# Substitutions in a minibinder against a bacterial response regulatory domain

The target was a bacterial response regulatory domain-containing protein.

Target sequence: MSDNLQVLLLDDEPIVGRRLKPALAKIGCEVEVFEDPEAALARMAQKEFDVVVTDIRMDQIDGMQVLEFVRDRWPRSKVIMITGYAMMSLAREAMEKGAFDFIAKPFKPDDLRRVIAKAAKALGSSLDFEAVEMEKANG

Starting minibinder: PTVEELIRMLANAKSPEEGRRLFRAAHSRLMKDFREAGADSRAGHARLDALMLDLLATNKRVRQQ

Structure prediction before any mutation:
Amino acid sequence: MSDNLQVLLLDDEPIVGRRLKPALAKIGCEVEVFEDPEAALARMAQKEFDVVVTDIRMDQIDGMQVLEFVRDRWPRSKVIMITGYAMMSLAREAMEKGAFDFIAKPFKPDDLRRVIAKAAKALGSSLDFEAVEMEKANG
Amino acid sequence: PTVEELIRMLANAKSPEEGRRLFRAAHSRLMKDFREAGADSRAGHARLDALMLDLLATNKRVRQQ
């Protein structure tokens, strides 16, 4: 059995996945990165992830459709939405539809790590985010 | 209409706007079918997962035309 948190990260900007994947690996996440929402949905039809992180606004298939699929197919998965600061009404709608949490852009990798640690606690995971938090506070 | 009917309509979409509308309709109906199948319907989930894959493949093909 994997003791790593299984995370899907969906954002159509390649730099986002390249920066966030290693940042999340530091706290024990096994991350699969997707830029294409169709590919991400196809993957999720075949595999349950613990946490799904998706941008709320994308061209062809938006993050709301991704949220709806995960909510209805994989109700134990925690969905975290990433939203532009001007789209707070969409963030509110996502929370009403069952998103676990949201993060407004711009954000630092530590902000996402913190929200993922919350999701891990809700799933009963032994993710070691608190050790990272204490080290940061001392530094 | 059923998810299968909406996928067939999507395959024949005459414009990008019609394709997007039909994809949303198919996706929305599929989500309703997942909710109605419930957690204890393994065979139902397998069928619906296959329909999700078919919807995605059909949409990709139509978008590439």
């Amino acid at each position: 059995m994997s003791d790593n948190l299984q995370v899907l990260l969906l954002d159509d900007e390649p730099i986002v996945g390249r920066r966030l994947k290693p940042a999340l690996a530091k706290i024990g996440c096994e991350v699969e990165v997707f830029e294409d929402p169709e590919a991400a949905l196809a993957r999720m039809a075949q595999k349950e992830f613990d946490v799904v992180v998706t941008d709320i606004r994308m061209d062809q298939i938006d993050g709301m459709q991704v949220l709806e699929f995960v909510r209805d197919r994989w109700p134990r998965s925690k969905v975290i939405m990433i939203t532009g600061y001007a789209m707070m009404s969409l963030a509110r709608e996502a929370m009403e539809k069952g998103a676990f949490d949201f993060i407004a852009k711009p954000f630092k990798p530590d902000d996402l790590r913190r929200v993922i640690a919350k999701a891990a606690k809700a799933l009963g995971s032994s993710l070691d985010f608190e050790a990272v938090e204490m080290e940061k506070a001392n530094g | 209409p059923t998810v299968e009917e909406l996928i067939r309509m999507l395959a024949n979409a005459k414009s990008p706007e019609e394709g997007r509308r039909l994809f949303r309709a198919a996706h929305s109906r599929l989500m309703k079918d997942f909710r109605e199948a419930g957690a204890d319907s393994r065979a139902g989930h397998a069928r619906l997962d296959a329909l999700m894959l078919d919807l995605l493949a059909t949409n990709k093909r139509v978008r590439q035309q």

All structures and outcomes here are predictions from a structural model, likely but unverified by measurement.

## 1. L56D

We began with the starting design as our reference. L56, on the binder's third helix, rested against target E38, L41 and A42. The L56D variant was predicted to be a far worse binder, and it could not be placed reliably on the target. Aspartate probably brought charge into a greasy contact, right beside the like charge of E38.

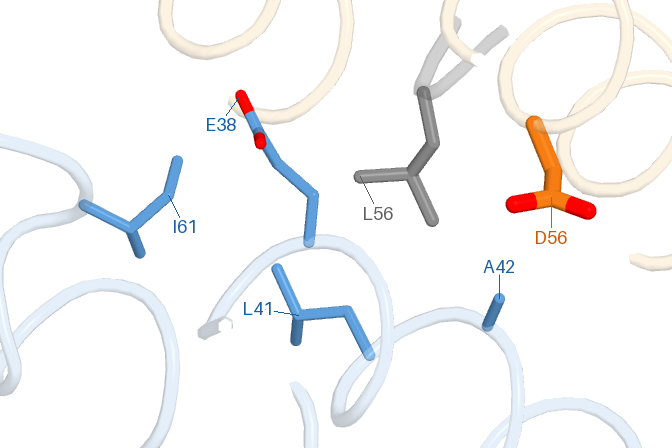
L56D beside target E38, L41, A42 and I61, with the old side chain gray, the new one orange and target residues blue. The close-ups each come from a single predicted structure, whose polar contacts are dashed; some don't hold up in repeat predictions, and the text doesn't count them.

## 2. H27F

On the binder's second helix, H27 lay against target Q65 and hydrogen-bonded to its backbone. Introducing H27F raised predicted binding sharply, and this variant became the reference. Phenylalanine still met Q65, although the hydrogen bond was gone and binder M52 lost touch with target L41. The contacts alone did not explain the gain, but a larger, nonpolar ring may have fitted this surface better.

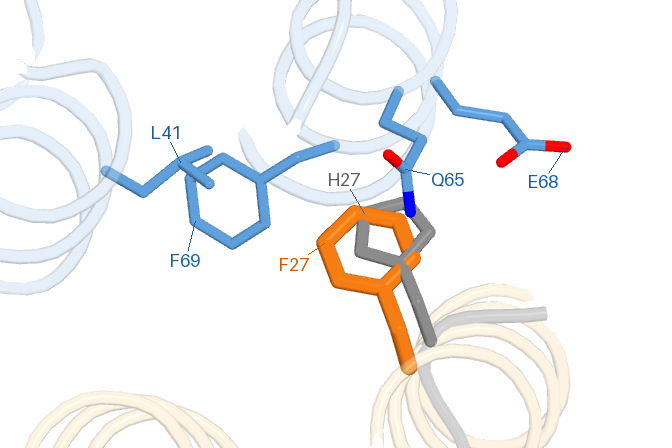
H27F with target L41, Q65, E68 and F69.

## 3. D54E

Binder D54, on helix 3, had no lasting contact with the target. With D54E, binding would probably have been untouched, so we kept the reference. Glutamate made no steady contact either, and the same charge on a slightly longer arm presumably mattered little.

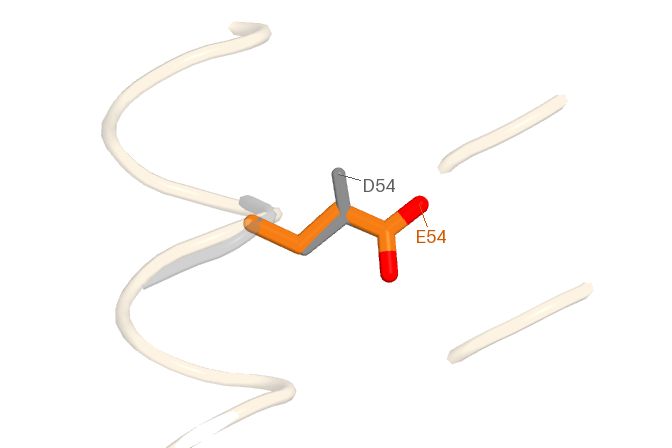
D54E, with no target residue near enough to draw.

## 4. A43E

A43, also on the binder's third helix, likewise lay clear of the target. The A43E change seemed to do nothing to predicted binding and was not carried forward. The new acid found no regular partner on the target, which probably explains the indifference.

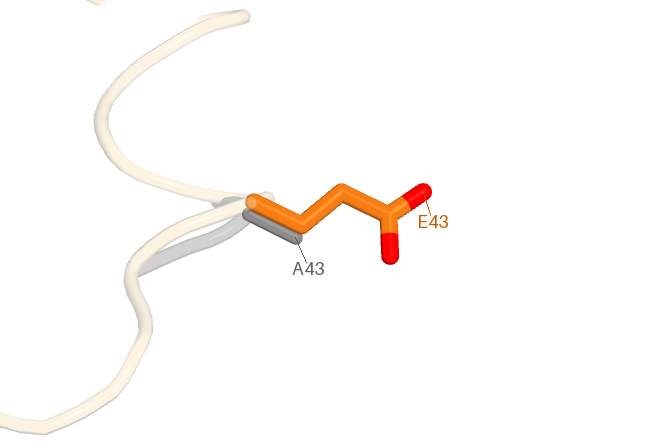
A43E, with no target residue close enough to show.

## 5. T58V

Next came binder T58, another helix 3 residue without a consistent target contact. The T58V variant was predicted to bind about as well as the reference, which stayed in place. Valine swapped a hydroxyl for a methyl, apparently too far from the target to count.

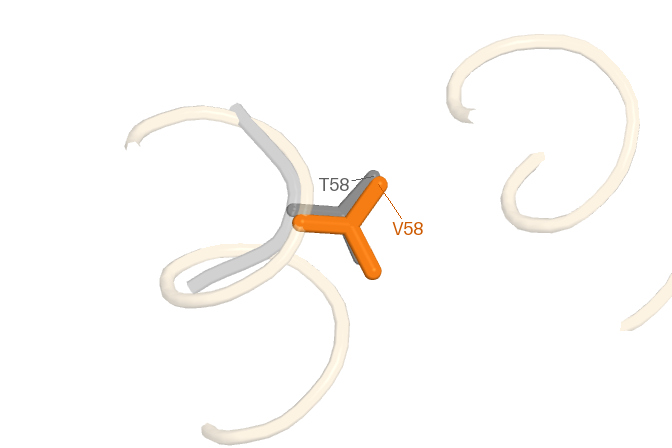
T58V, with no target residue in drawing range.

## 6. R24W

Binder R24, on helix 2, only grazed target D62 and Q65. Introducing R24W lowered predicted binding severely, leaving no trustworthy arrangement of the complex. So a light contact did not make a position free to change. A flexible positive side chain probably suited the neighborhood of acidic D62 better than a bulky ring.

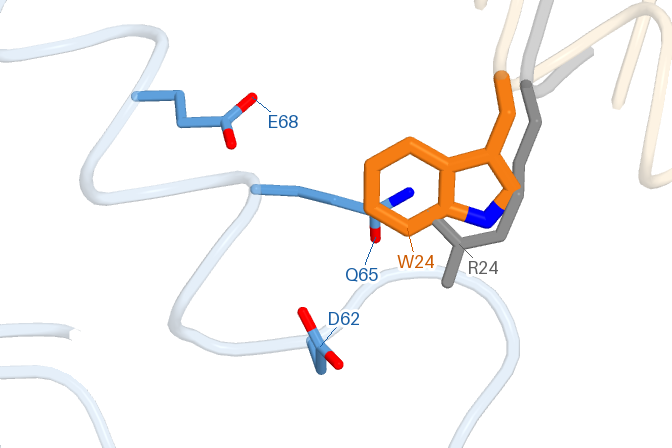
R24W with target D62, Q65 and E68.

## 7. M52K

In the reference, M52 on the binder's third helix leaned on target A45 and F69. With M52K, binding would probably have been badly compromised, and the model offered no dependable docking. Lysine is long and flexible like methionine, but its charged tip was presumably costly to bury against these nonpolar residues.

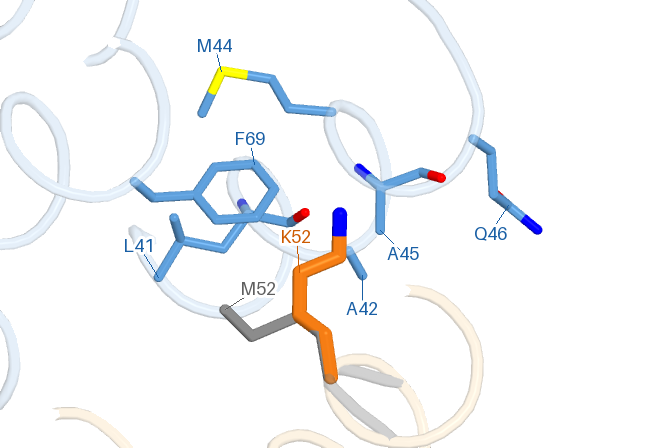
M52K, laid onto the earlier design's pose, with target L41, A42, M44, A45, Q46 and F69.

## 8. F34W

Binder F34, on helix 2, nestled against target F69, D72 and R73. The F34W change seemed to hurt predicted binding greatly, and the binder's position became uncertain. Both side chains are aromatic, so the likely trouble was fitting tryptophan's larger double ring into this space.

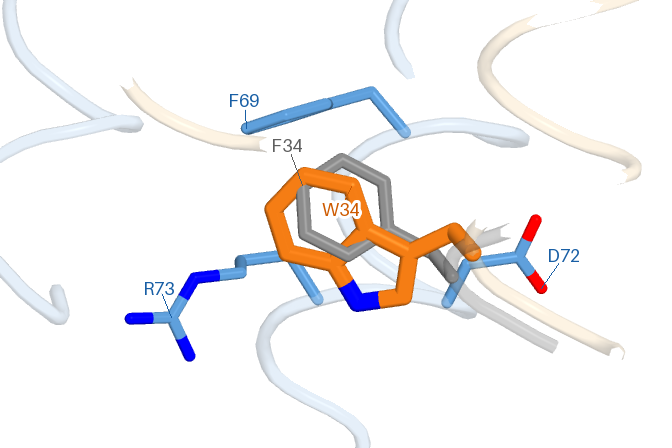
F34W with target F69, D72 and R73.

## 9. L48V

L48, on the binder's third helix, made no steady contact with the target. The L48V variant was predicted to be a better binder, and it became our reference, with F27 retained. Valine just brushed target F69 and R73. Elsewhere, binder M31 gained contact with target D72 and binder H45 hydrogen-bonded to target R73, while binder F34 lost contact with F69. The shorter, branched side chain may have helped indirectly, by letting its neighbors settle differently.

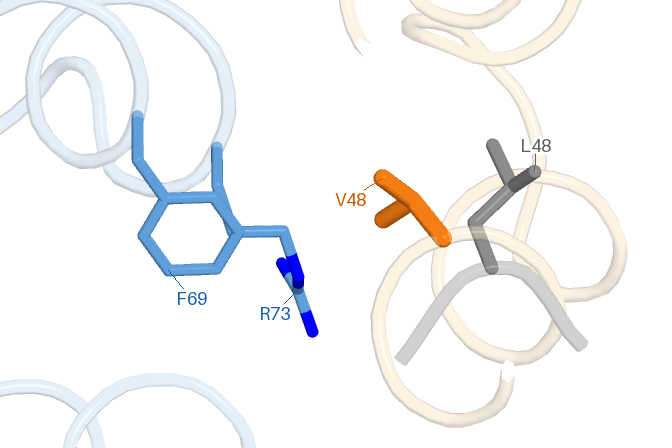
L48V with target F69 and R73.

## 10. M31A

Binder M31, on helix 2, now stretched across target E68, F69 and D72. Introducing M31A lowered predicted binding steeply, and no convincing complex emerged. A lone methyl group probably could not reach that surface and left a gap.

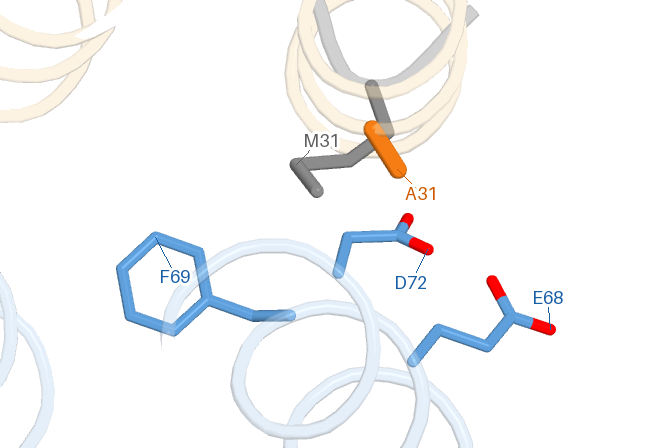
M31A with target E68, F69 and D72.

## 11. V48A

We returned to binder position 48, where valine lightly met target F69 and R73. With V48A, binding would probably have been heavily compromised. Alanine had no stable target contact, and a salt bridge between binder R24 and target D62 disappeared. Taken with step 9, this suggested a preference for intermediate size, with leucine a little large and alanine too small to support the surrounding packing.

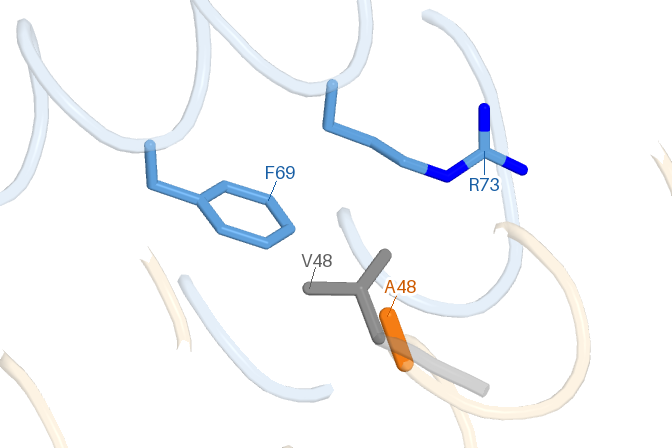
V48A with target F69 and R73.

## 12. F27T

Binder F27, on helix 2, sat against target Q65. The F27T change seemed to hurt predicted binding badly, with no reliable placement on the target. Small, polar threonine presumably lacked the broad face that histidine and, better still, phenylalanine had offered here.

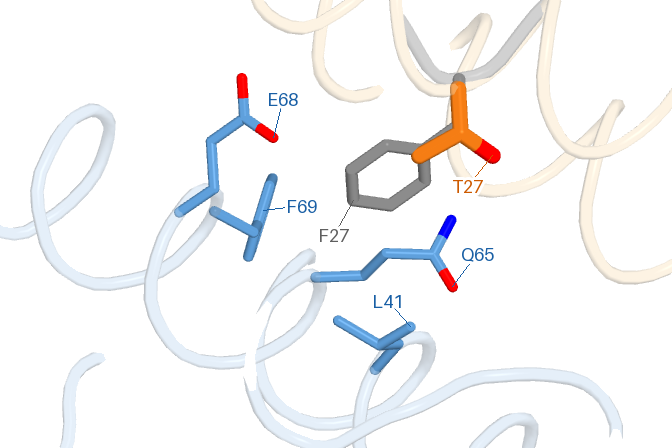
F27T, laid onto the earlier design's pose, with target L41, Q65, E68 and F69.

## 13. M52F

By this step, the steady partner of binder M52 was target F69. The M52F variant was predicted to be a far worse binder than the reference. Yet phenylalanine touched both L41 and F69, binder F34 regained F69, and binder K60 formed a salt bridge with target D36. Binder D49 lost target A45, and binder R35 moved away from the like charge of target R71.

These contacts did not explain the setback. Considering lysine too, the position may have needed a side chain both uncharged and flexible.

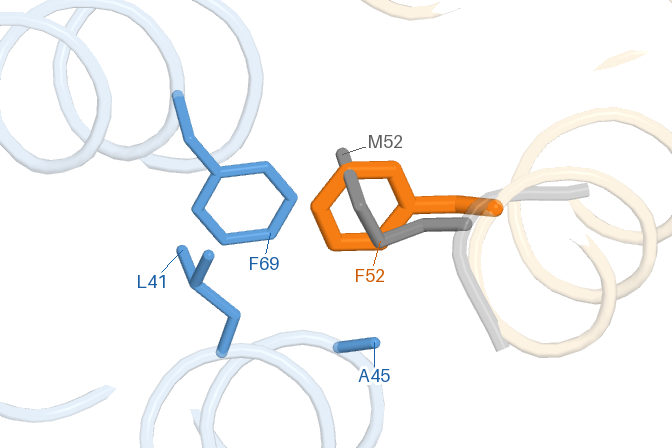
M52F with target L41, A45 and F69.

## 14. M31L

Back on helix 2, binder M31 still covered target E68, F69 and D72. Introducing M31L left predicted binding essentially intact, and the reference kept methionine. Leucine held E68 and F69 but not D72. Binder R35 lost both a salt bridge with target E68 and its unfavorable closeness to target R71. Unlike alanine, leucine apparently supplied enough nonpolar bulk.

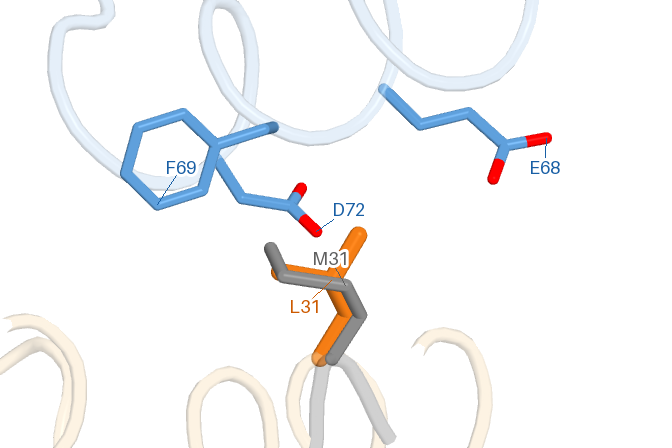
M31L with target E68, F69 and D72.

## 15. F23H

Binder F23, on helix 2, pressed against I61 in a target loop. With F23H, binding would probably have been seriously compromised. Histidine still touched I61, and binder R35 no longer lay near target R71, so lost contacts were no clear explanation. A more polar ring was likely a poorer partner for isoleucine.

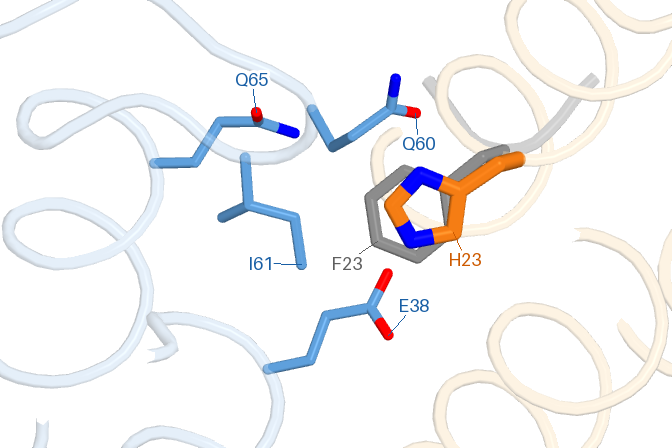
F23H with target E38, Q60, I61 and Q65.

## 16. D49W

Binder D49, on helix 3, touched target A45 and R73 and formed a salt bridge with the latter. The D49W change seemed to hurt predicted binding severely, and the complex could not be modelled with confidence. Tryptophan removed the complementary charge and added considerable bulk, and either could have been responsible.

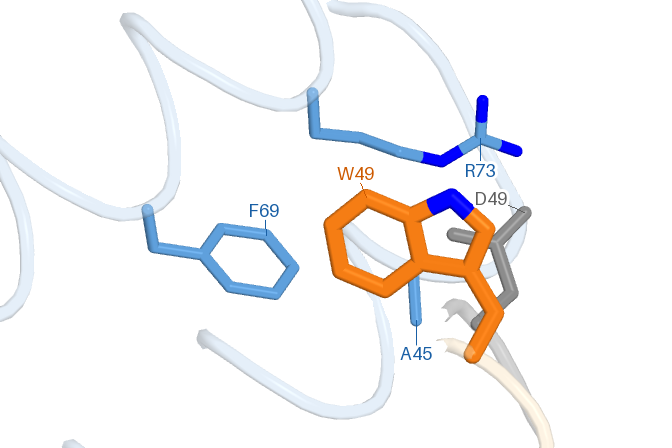
D49W with target A45, F69 and R73.

## 17. What this target wants from a binder

The best design overall was H27F/L48V, predicted to bind far better than the start, with a confidently modelled interface.

Final minibinder: PTVEELIRMLANAKSPEEGRRLFRAAFSRLMKDFREAGADSRAGHARVDALMLDLLATNKRVRQQ

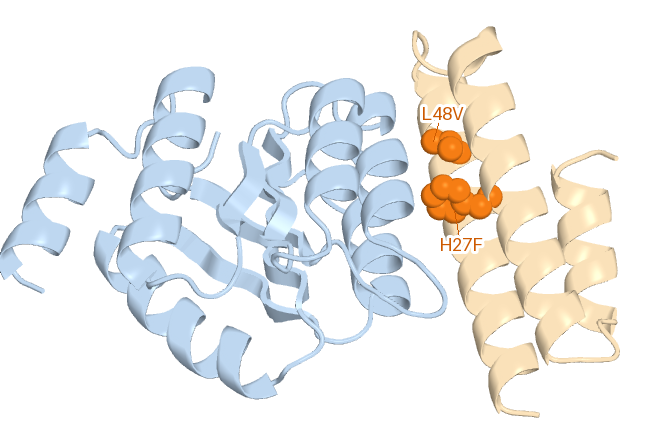
The final complex, with the target pale blue, the binder pale orange and the side chains that differ from the start as orange spheres.

So what did the predictions favor? First, nonpolar side chains on the binder's second and third helices. They favored phenylalanine at 23 against target I61, at 27 against Q65, and at 34 against D72 and R73. Methionine or leucine suited 31 against E68 and F69, methionine suited 52 against F69, and leucine suited 56 against E38, L41 and A42. Valine did best at 48, despite hardly reaching the target.

Second, they favored keeping complementary charges, with binder R24 facing target D62 and binder D49 facing target R73. Binder R35 also paired with target E68 and D72, and binder R63 with E38, although neither position was tested.

The predictions argued against charge at binder positions 52 and 56, histidine at 23, small side chains at 27, 31 and 48, and added aromatic bulk at 24, 34, 49 and 52. The substitutions tried at 43, 54 and 58, away from the target, made little predicted difference.